Biochemist: This site on the carrier domain of Burkholderia thailandensis polyketide synthase ThaG mixes greasy side chains with charged ones. How does a minibinder cover the first kind without stranding the second away from water?

The target is: ARIEAVIRDALAQALGVAPDAFELAVPLGEYGADSMLDLHLATRIEETLGVQLSVRELFAHRTLGALRDHVAERI

The starting binder is: PSPTAQLLPVVQRFADEFMRRYADLSDPDRLDEDRAFPPFAEAYEALPEGTRRLLRGFGMGPEEAFEFWVDYLYGRGARERARRAAAQ

This is the structural model for those sequences.
Amino acid sequence: ARIEAVIRDALAQALGVAPDAFELAVPLGEYGADSMLDLHLATRIEETLGVQLSVRELFAHRTLGALRDHVAERI
Amino acid sequence: PSPTAQLLPVVQRFADEFMRRYADLSDPDRLDEDRAFPPFAEAYEALPEGTRRLLRGFGMGPEEAFEFWVDYLYGRGARERARRAAAQ
């Protein structure tokens, strides 16, 4: 719940849409996300949740659901 | 500020400077990765040591940075085409 909310808020801010617009299984690139957004997400996750993601971890988890589940495993 | 927060402006600046210097290699419609990677890797190795340390801490060696840049280049090209189409 909290992990997903943090990620949704970061995506929403970066893409300029509502946080509830993102479906869990849709690849984030379909919403216009690119590698710079990935770095922005990594920054927000590190600052708010204390999880330091590598670029490989970002490349491996390309949906909101996958990223949420991975961050949850790291906590 | 987190180590990752320090990376964003550094990566943005490096990508933009490379694209400016190597405009002929940085055309998303004509990208030849085999031709672009050697000068990209050379530019990466010319970065300050502290900058390279930050990048490697994120897991971004020259190959990973190149993959990142290629993705950024394609996204930027698509946004530029959309902007031109909207202008007329």

Structural biologist: We can compare each mutant with the parent, the best design so far. All the structures and binding effects here are computed, not measured.

Biochemist: Binder G50, in helix 3, has no steady target contact. In which direction does G50A push binding?

Structural biologist: Nowhere much, in the prediction, so the parent stays. A50 makes no steady contact either, and binder F58 loses its contact with target L58.

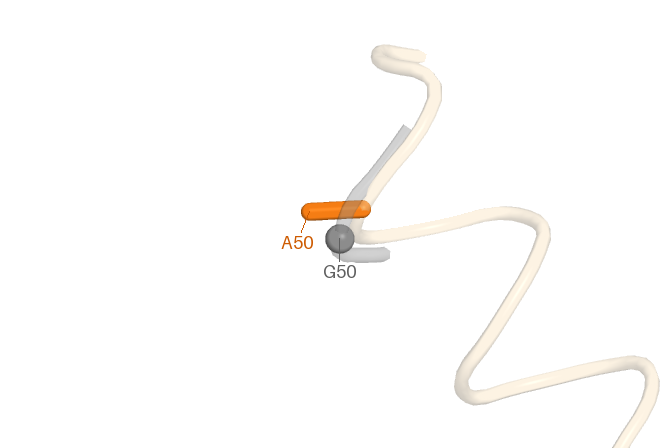
G50A, with no target residue near enough to draw; close-ups show old side chains in gray, new ones in orange and target residues in blue. Dashes in these pictures mark polar contacts in a single prediction; the description keeps to bonds found in a majority of the models.

Biochemist: F68, in helix 4, lies against target S35, M36 and L39, with a backbone hydrogen bond to S35. What does F68L do to the strength of the complex?

Structural biologist: It is predicted to weaken it, and no reliable pose emerges. Leucine may be too small to replace the ring.

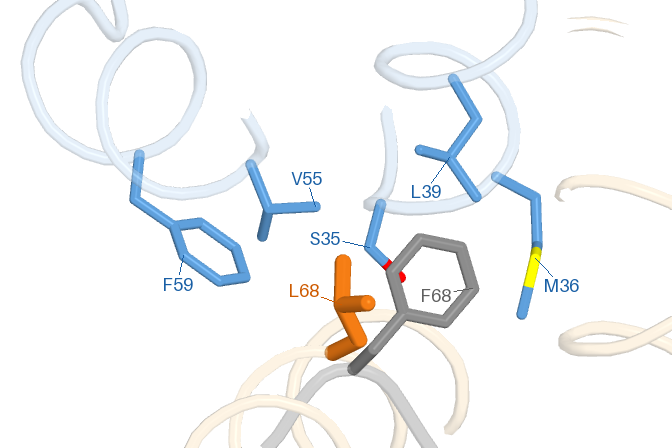
F68L with target S35, M36, L39, V55 and F59.

Biochemist: Neither G50 nor its helix 3 neighbor T51 steadily touches the target. Can I order G50A with T51H without losing binding?

Structural biologist: Yes, predicted binding improves, and this becomes the parent. Neither new residue makes a steady contact, and binder L7 leaves target L39, so contacts don't explain it. Since G50A alone is neutral, T51H seems to matter, by itself or with the alanine.

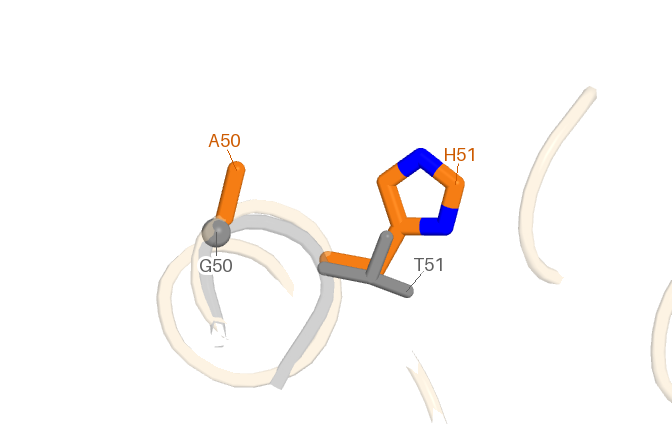
G50A and T51H, with no target residue near enough to draw.

Biochemist: F58, in helix 3, nestles among target L39, A42, L53, S54, V55 and L58, and its backbone hydrogen-bonds to that of V55. Which way does F58L push binding?

Structural biologist: Steeply downward in the model, with no dependable placement. That largely hydrophobic patch probably needs the broad aromatic ring.

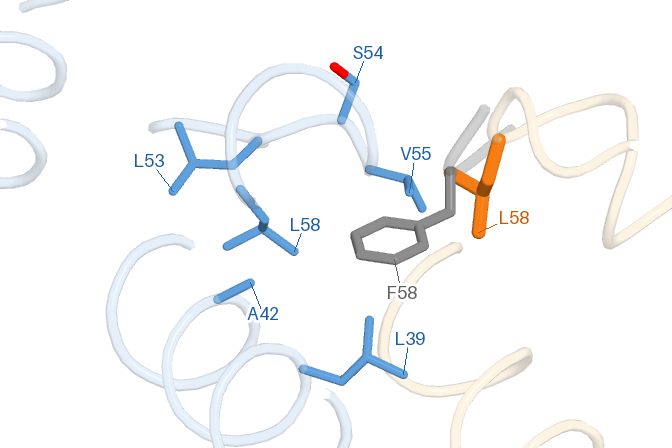
F58L with target L39, A42, L53, S54, V55 and L58.

Biochemist: In this parent, F68 touches target F59 as well as S35, M36 and L39. What does F68W do to the complex?

Structural biologist: Weakens it, by prediction, and leaves the pose uncertain. With leucine also losing ground, I infer that shape matters beyond greasiness.

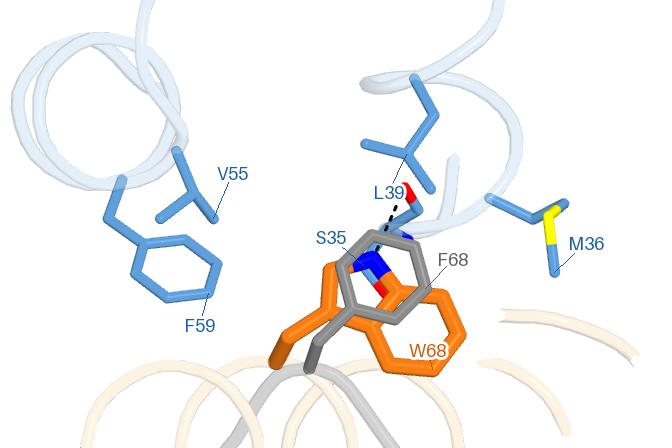
F68W with target S35, M36, L39, V55 and F59.

Biochemist: E67, in helix 4, rests against target F59. Is E67I safe to order?

Structural biologist: No, binding is expected to drop. Isoleucine still meets target F59, so the contacts leave the loss unexplained.

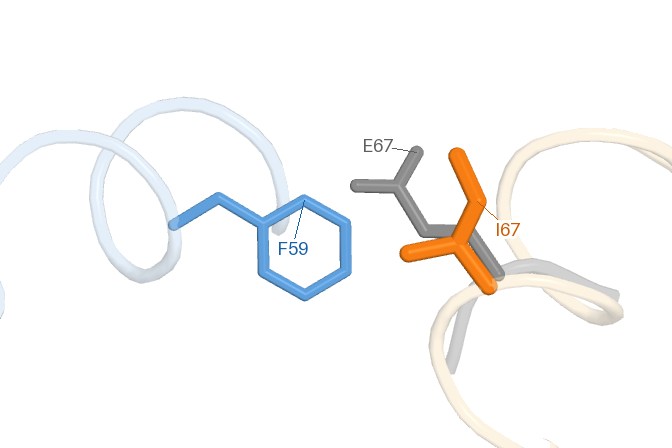
E67I with target F59.

Biochemist: A5, in helix 1, only grazes target T43 and E47. Where does A5G send binding?

Structural biologist: Computed binding stays put, and we keep the parent. Glycine still brushes target T43; the methyl apparently contributes little.

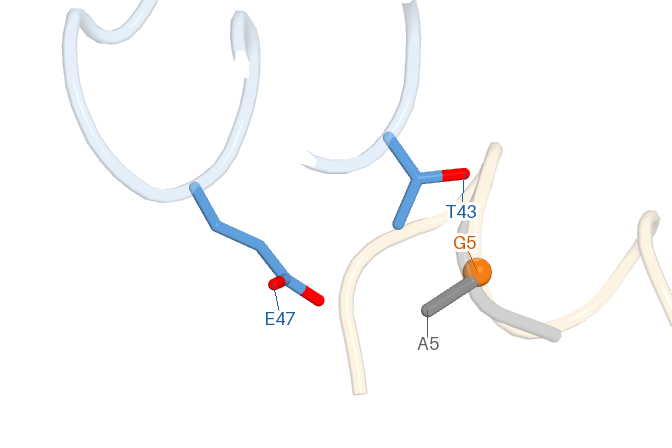
A5G with target T43 and E47.

Biochemist: Back to F68, against target S35, M36, L39 and F59. How does F68Y affect the complex?

Structural biologist: It greatly weakens the modelled complex, and no trustworthy pose results. The added hydroxyl may crowd the site or be buried without a partner.

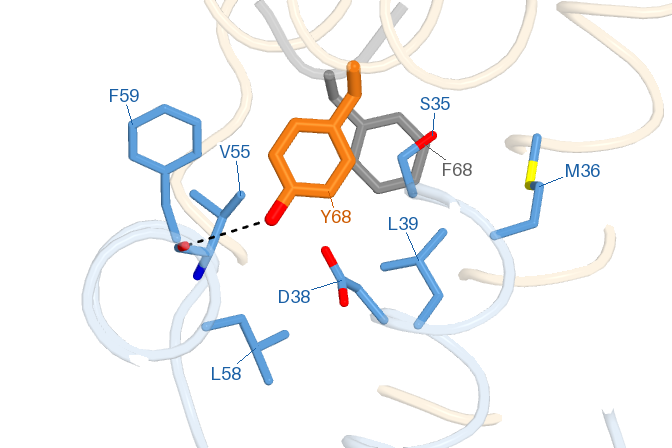
F68Y with target S35, M36, D38, L39, V55, L58 and F59.

Biochemist: With F68 making those same contacts, can I order F68L on the current parent without worry?

Structural biologist: No, here predicted binding falls sharply, again without a clear pose. Smaller, larger and more polar replacements all lose, suggesting a close fit around phenylalanine.

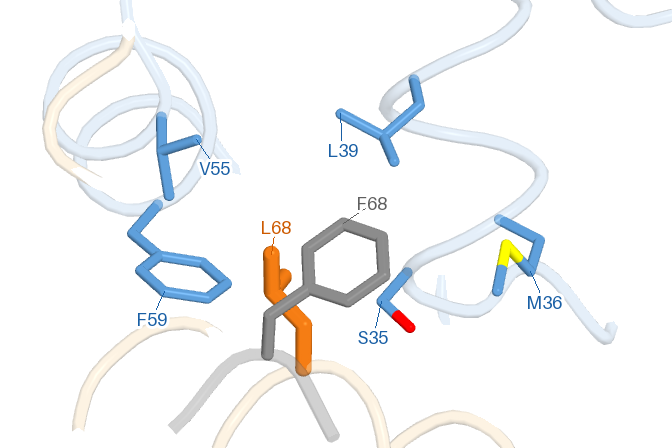
F68L with target S35, M36, L39, V55 and F59.

Biochemist: Y72, in helix 4, covers target M36 and has a backbone hydrogen bond with target S35. In which direction does Y72V move binding?

Structural biologist: Downward, says the prediction, with the docking unresolved. Short, branched valine probably covers the methionine less well, and it suits helices poorly.

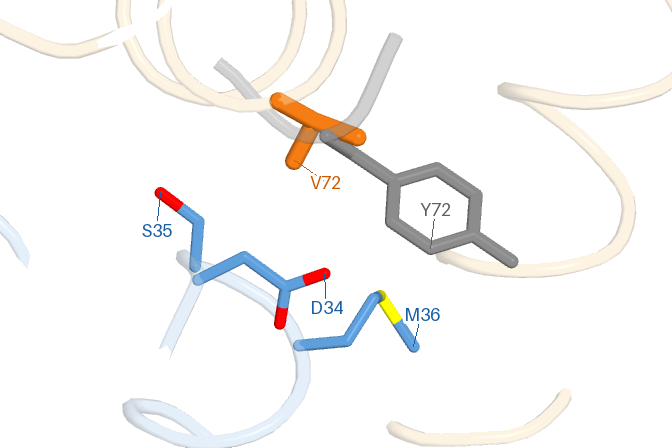
Y72V with target D34, S35 and M36.

Biochemist: Loop residue S2 touches target E46, while D71 in helix 4 sits against target S35, hydrogen-bonding to its backbone and side chain. What do S2H and D71Y together do to the complex?

Structural biologist: They are predicted to weaken it severely, leaving no convincing pose. Losing the aspartate's hydrogen bonds is a plausible cause, but the mutations aren't separated.

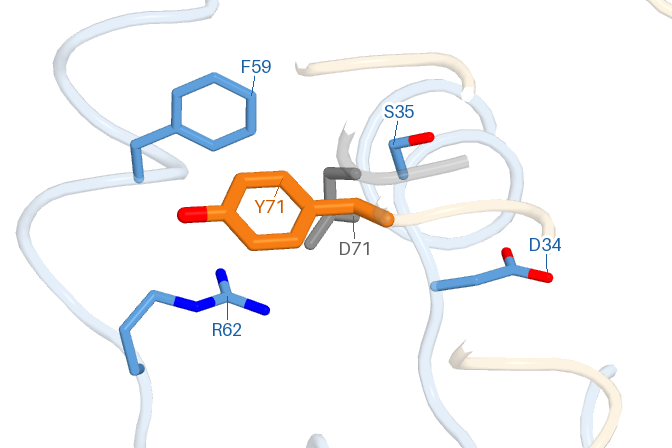
D71Y with target D34, S35, F59 and R62.

Biochemist: P62, in helix 4, has no lasting target contact. Can I order P62V without losing binding?

Structural biologist: Yes, predicted binding improves greatly, making this the parent. V62 has no lasting contact either, but binder D71 gains a salt bridge with target R62, and binder R79 a hydrogen bond to the backbone of target G32. Removing proline's constraint may let the helix settle differently.

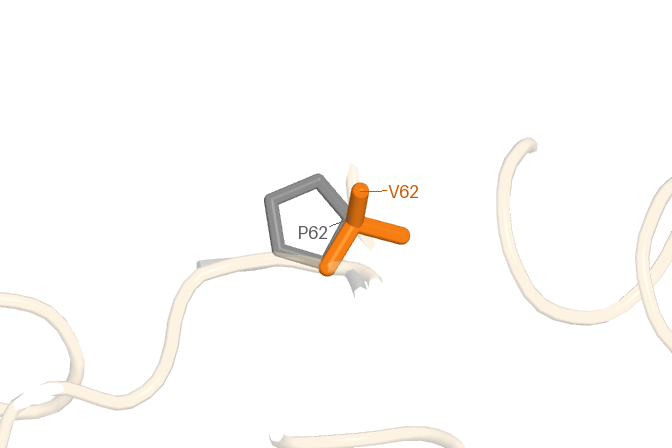
P62V, with no target residue near enough to draw.

Biochemist: F58 contacts target L39, L53, S54, V55 and L58. E64, in helix 4, touches target V55 and forms a salt bridge with target R56. Which way does F58L plus E64Y push binding?

Structural biologist: Far downward in the calculation, with no settled pose. F58L was already very costly alone, so we can't judge E64Y.

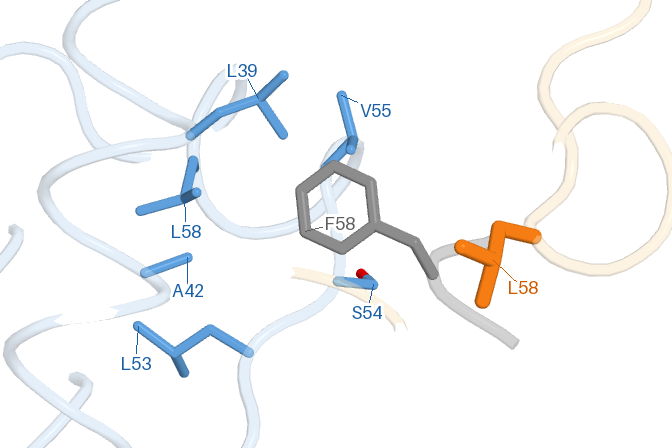
F58L with target L39, A42, L53, S54, V55 and L58.

Biochemist: L8, in helix 1, leans on target L39 and H40. What does L8K do to the complex?

Structural biologist: Weakens it greatly, as modelled. Lysine keeps both contacts and adds a hydrogen bond to target H40, but that probably can't repay placing a charge beside target L39.

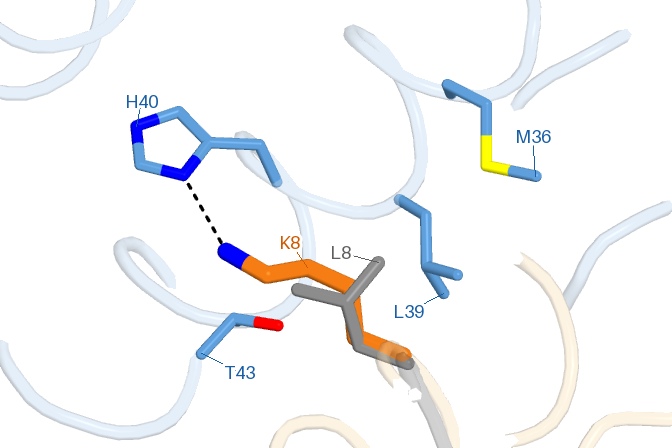
L8K with target M36, L39, H40 and T43.

Biochemist: S2 now touches target E46 and hydrogen-bonds to target E47. Can I safely order S2Q?

Structural biologist: No, a large drop is predicted. Q2 instead has a backbone hydrogen bond with target Q52, binder T4 gains one with target E46, and binder F58 loses target L58. The longer side chain may shift how the binder sits.

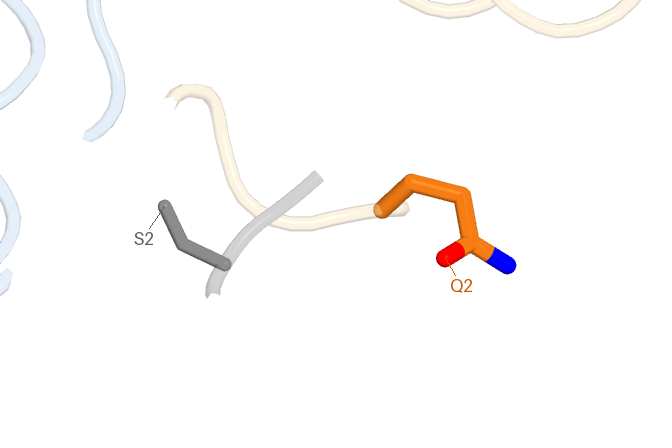
S2Q, with the old binder laid onto the new pose and no target residue near enough to draw.

Biochemist: A78, in helix 4, has no steady target partner. Where does A78R take binding?

Structural biologist: Upward in the prediction, and this mutant becomes the parent. Arginine hydrogen-bonds to the backbone of target A33, so its reach probably extends the interface onto that loop.

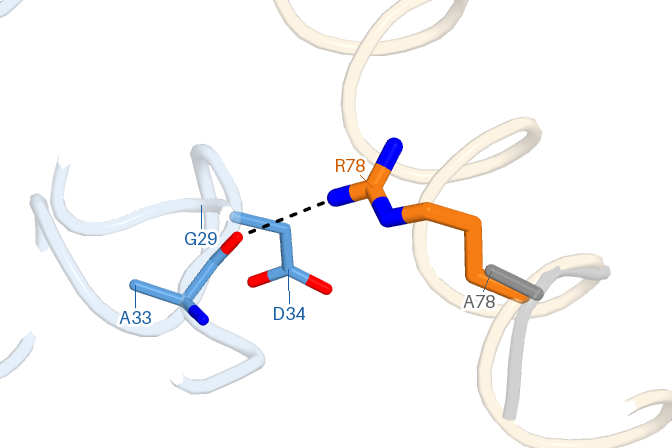
A78R with target G29, A33 and D34.

Biochemist: S2 rests on target E46, and E67 on target F59. What does S2H with E67M do to the complex?

Structural biologist: The computed complex weakens. Histidine touches target E46 and E47, and methionine keeps target F59. The contacts offer no clear reason, and neither mutation can be singled out.

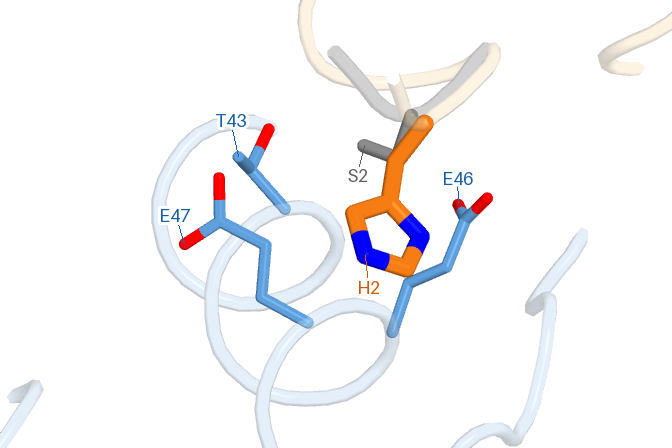
S2H with target T43, E46 and E47.

Biochemist: E42 in helix 2 and Y74 in helix 4 lack steady target contacts. Can I order E42R with Y74R without worry?

Structural biologist: Yes, binding is expected to hold steady, though the parent stays. Neither arginine engages the target consistently, which may be why.

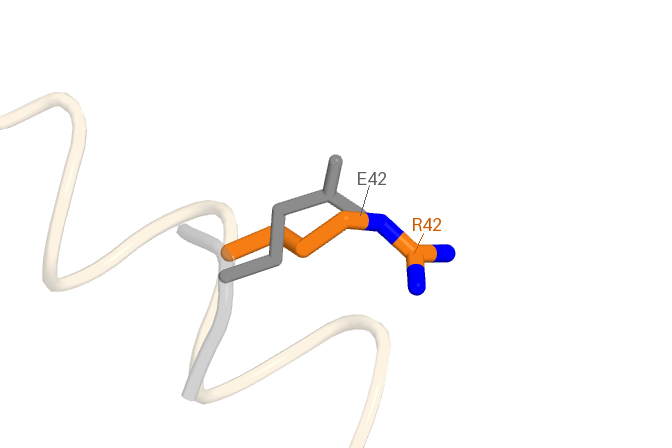
E42R, with no target residue near enough to draw.

Biochemist: Loop residue M60 lies against target V55. In which direction does M60Q push binding?

Structural biologist: Sharply downward, by prediction. Glutamine only skims target V55. Binder F68 picks up that valine, but binder F58 loses its backbone hydrogen bond to it, along with contact with target L53 and L58. Methionine's nonpolar packing probably helps seat F58.

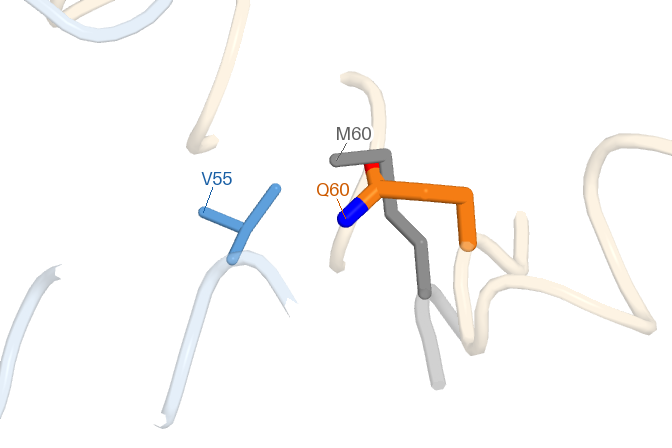
M60Q with target V55.

Biochemist: Which design comes out best overall?

Structural biologist: The one carrying G50A, T51H, P62V and A78R. It is predicted to bind far better than the start, with a confidently modelled interface.

Its sequence is: PSPTAQLLPVVQRFADEFMRRYADLSDPDRLDEDRAFPPFAEAYEALPEAHRRLLRGFGMGVEEAFEFWVDYLYGRGRRERARRAAAQ

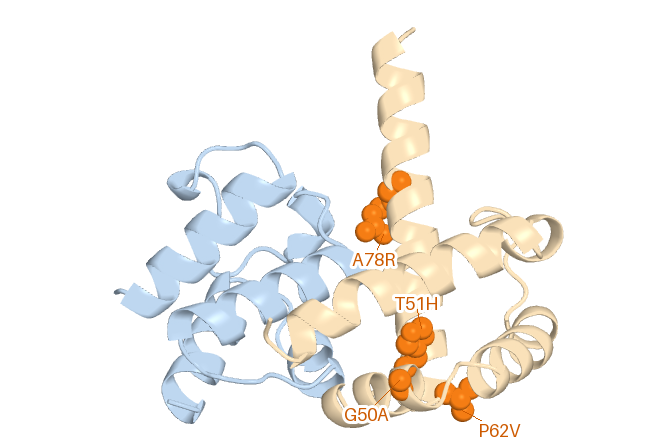
The final complex, with the target in pale blue, the binder in pale orange and side chains that differ from the start as orange spheres.

Biochemist: So what does this target want from a binder?

Structural biologist: The predictions favor a closely fitted nonpolar center. That means phenylalanine at binder position 58 against target L39, L53, V55 and L58, and another at 68 against target S35, M36, L39 and F59. Around them, binder L8, M60 and Y72 cover target L39, V55 and M36, respectively.

At the rim they favor polar partners. Binder R78 reaches the backbone of target A33, and small S2 sits by target E46. The best design also pairs binder E64, D71 and R79 with target R56, R62 and D34, though no mutant isolates those salt bridges. Away from the contacts, valine is favored over proline at binder position 62, as is the A50 and H51 pair.

They argue against resizing either phenylalanine, adding a hydroxyl at 68, shrinking Y72 to valine, putting charged or polar groups at 8 or 60, enlarging S2, or making E67 greasy.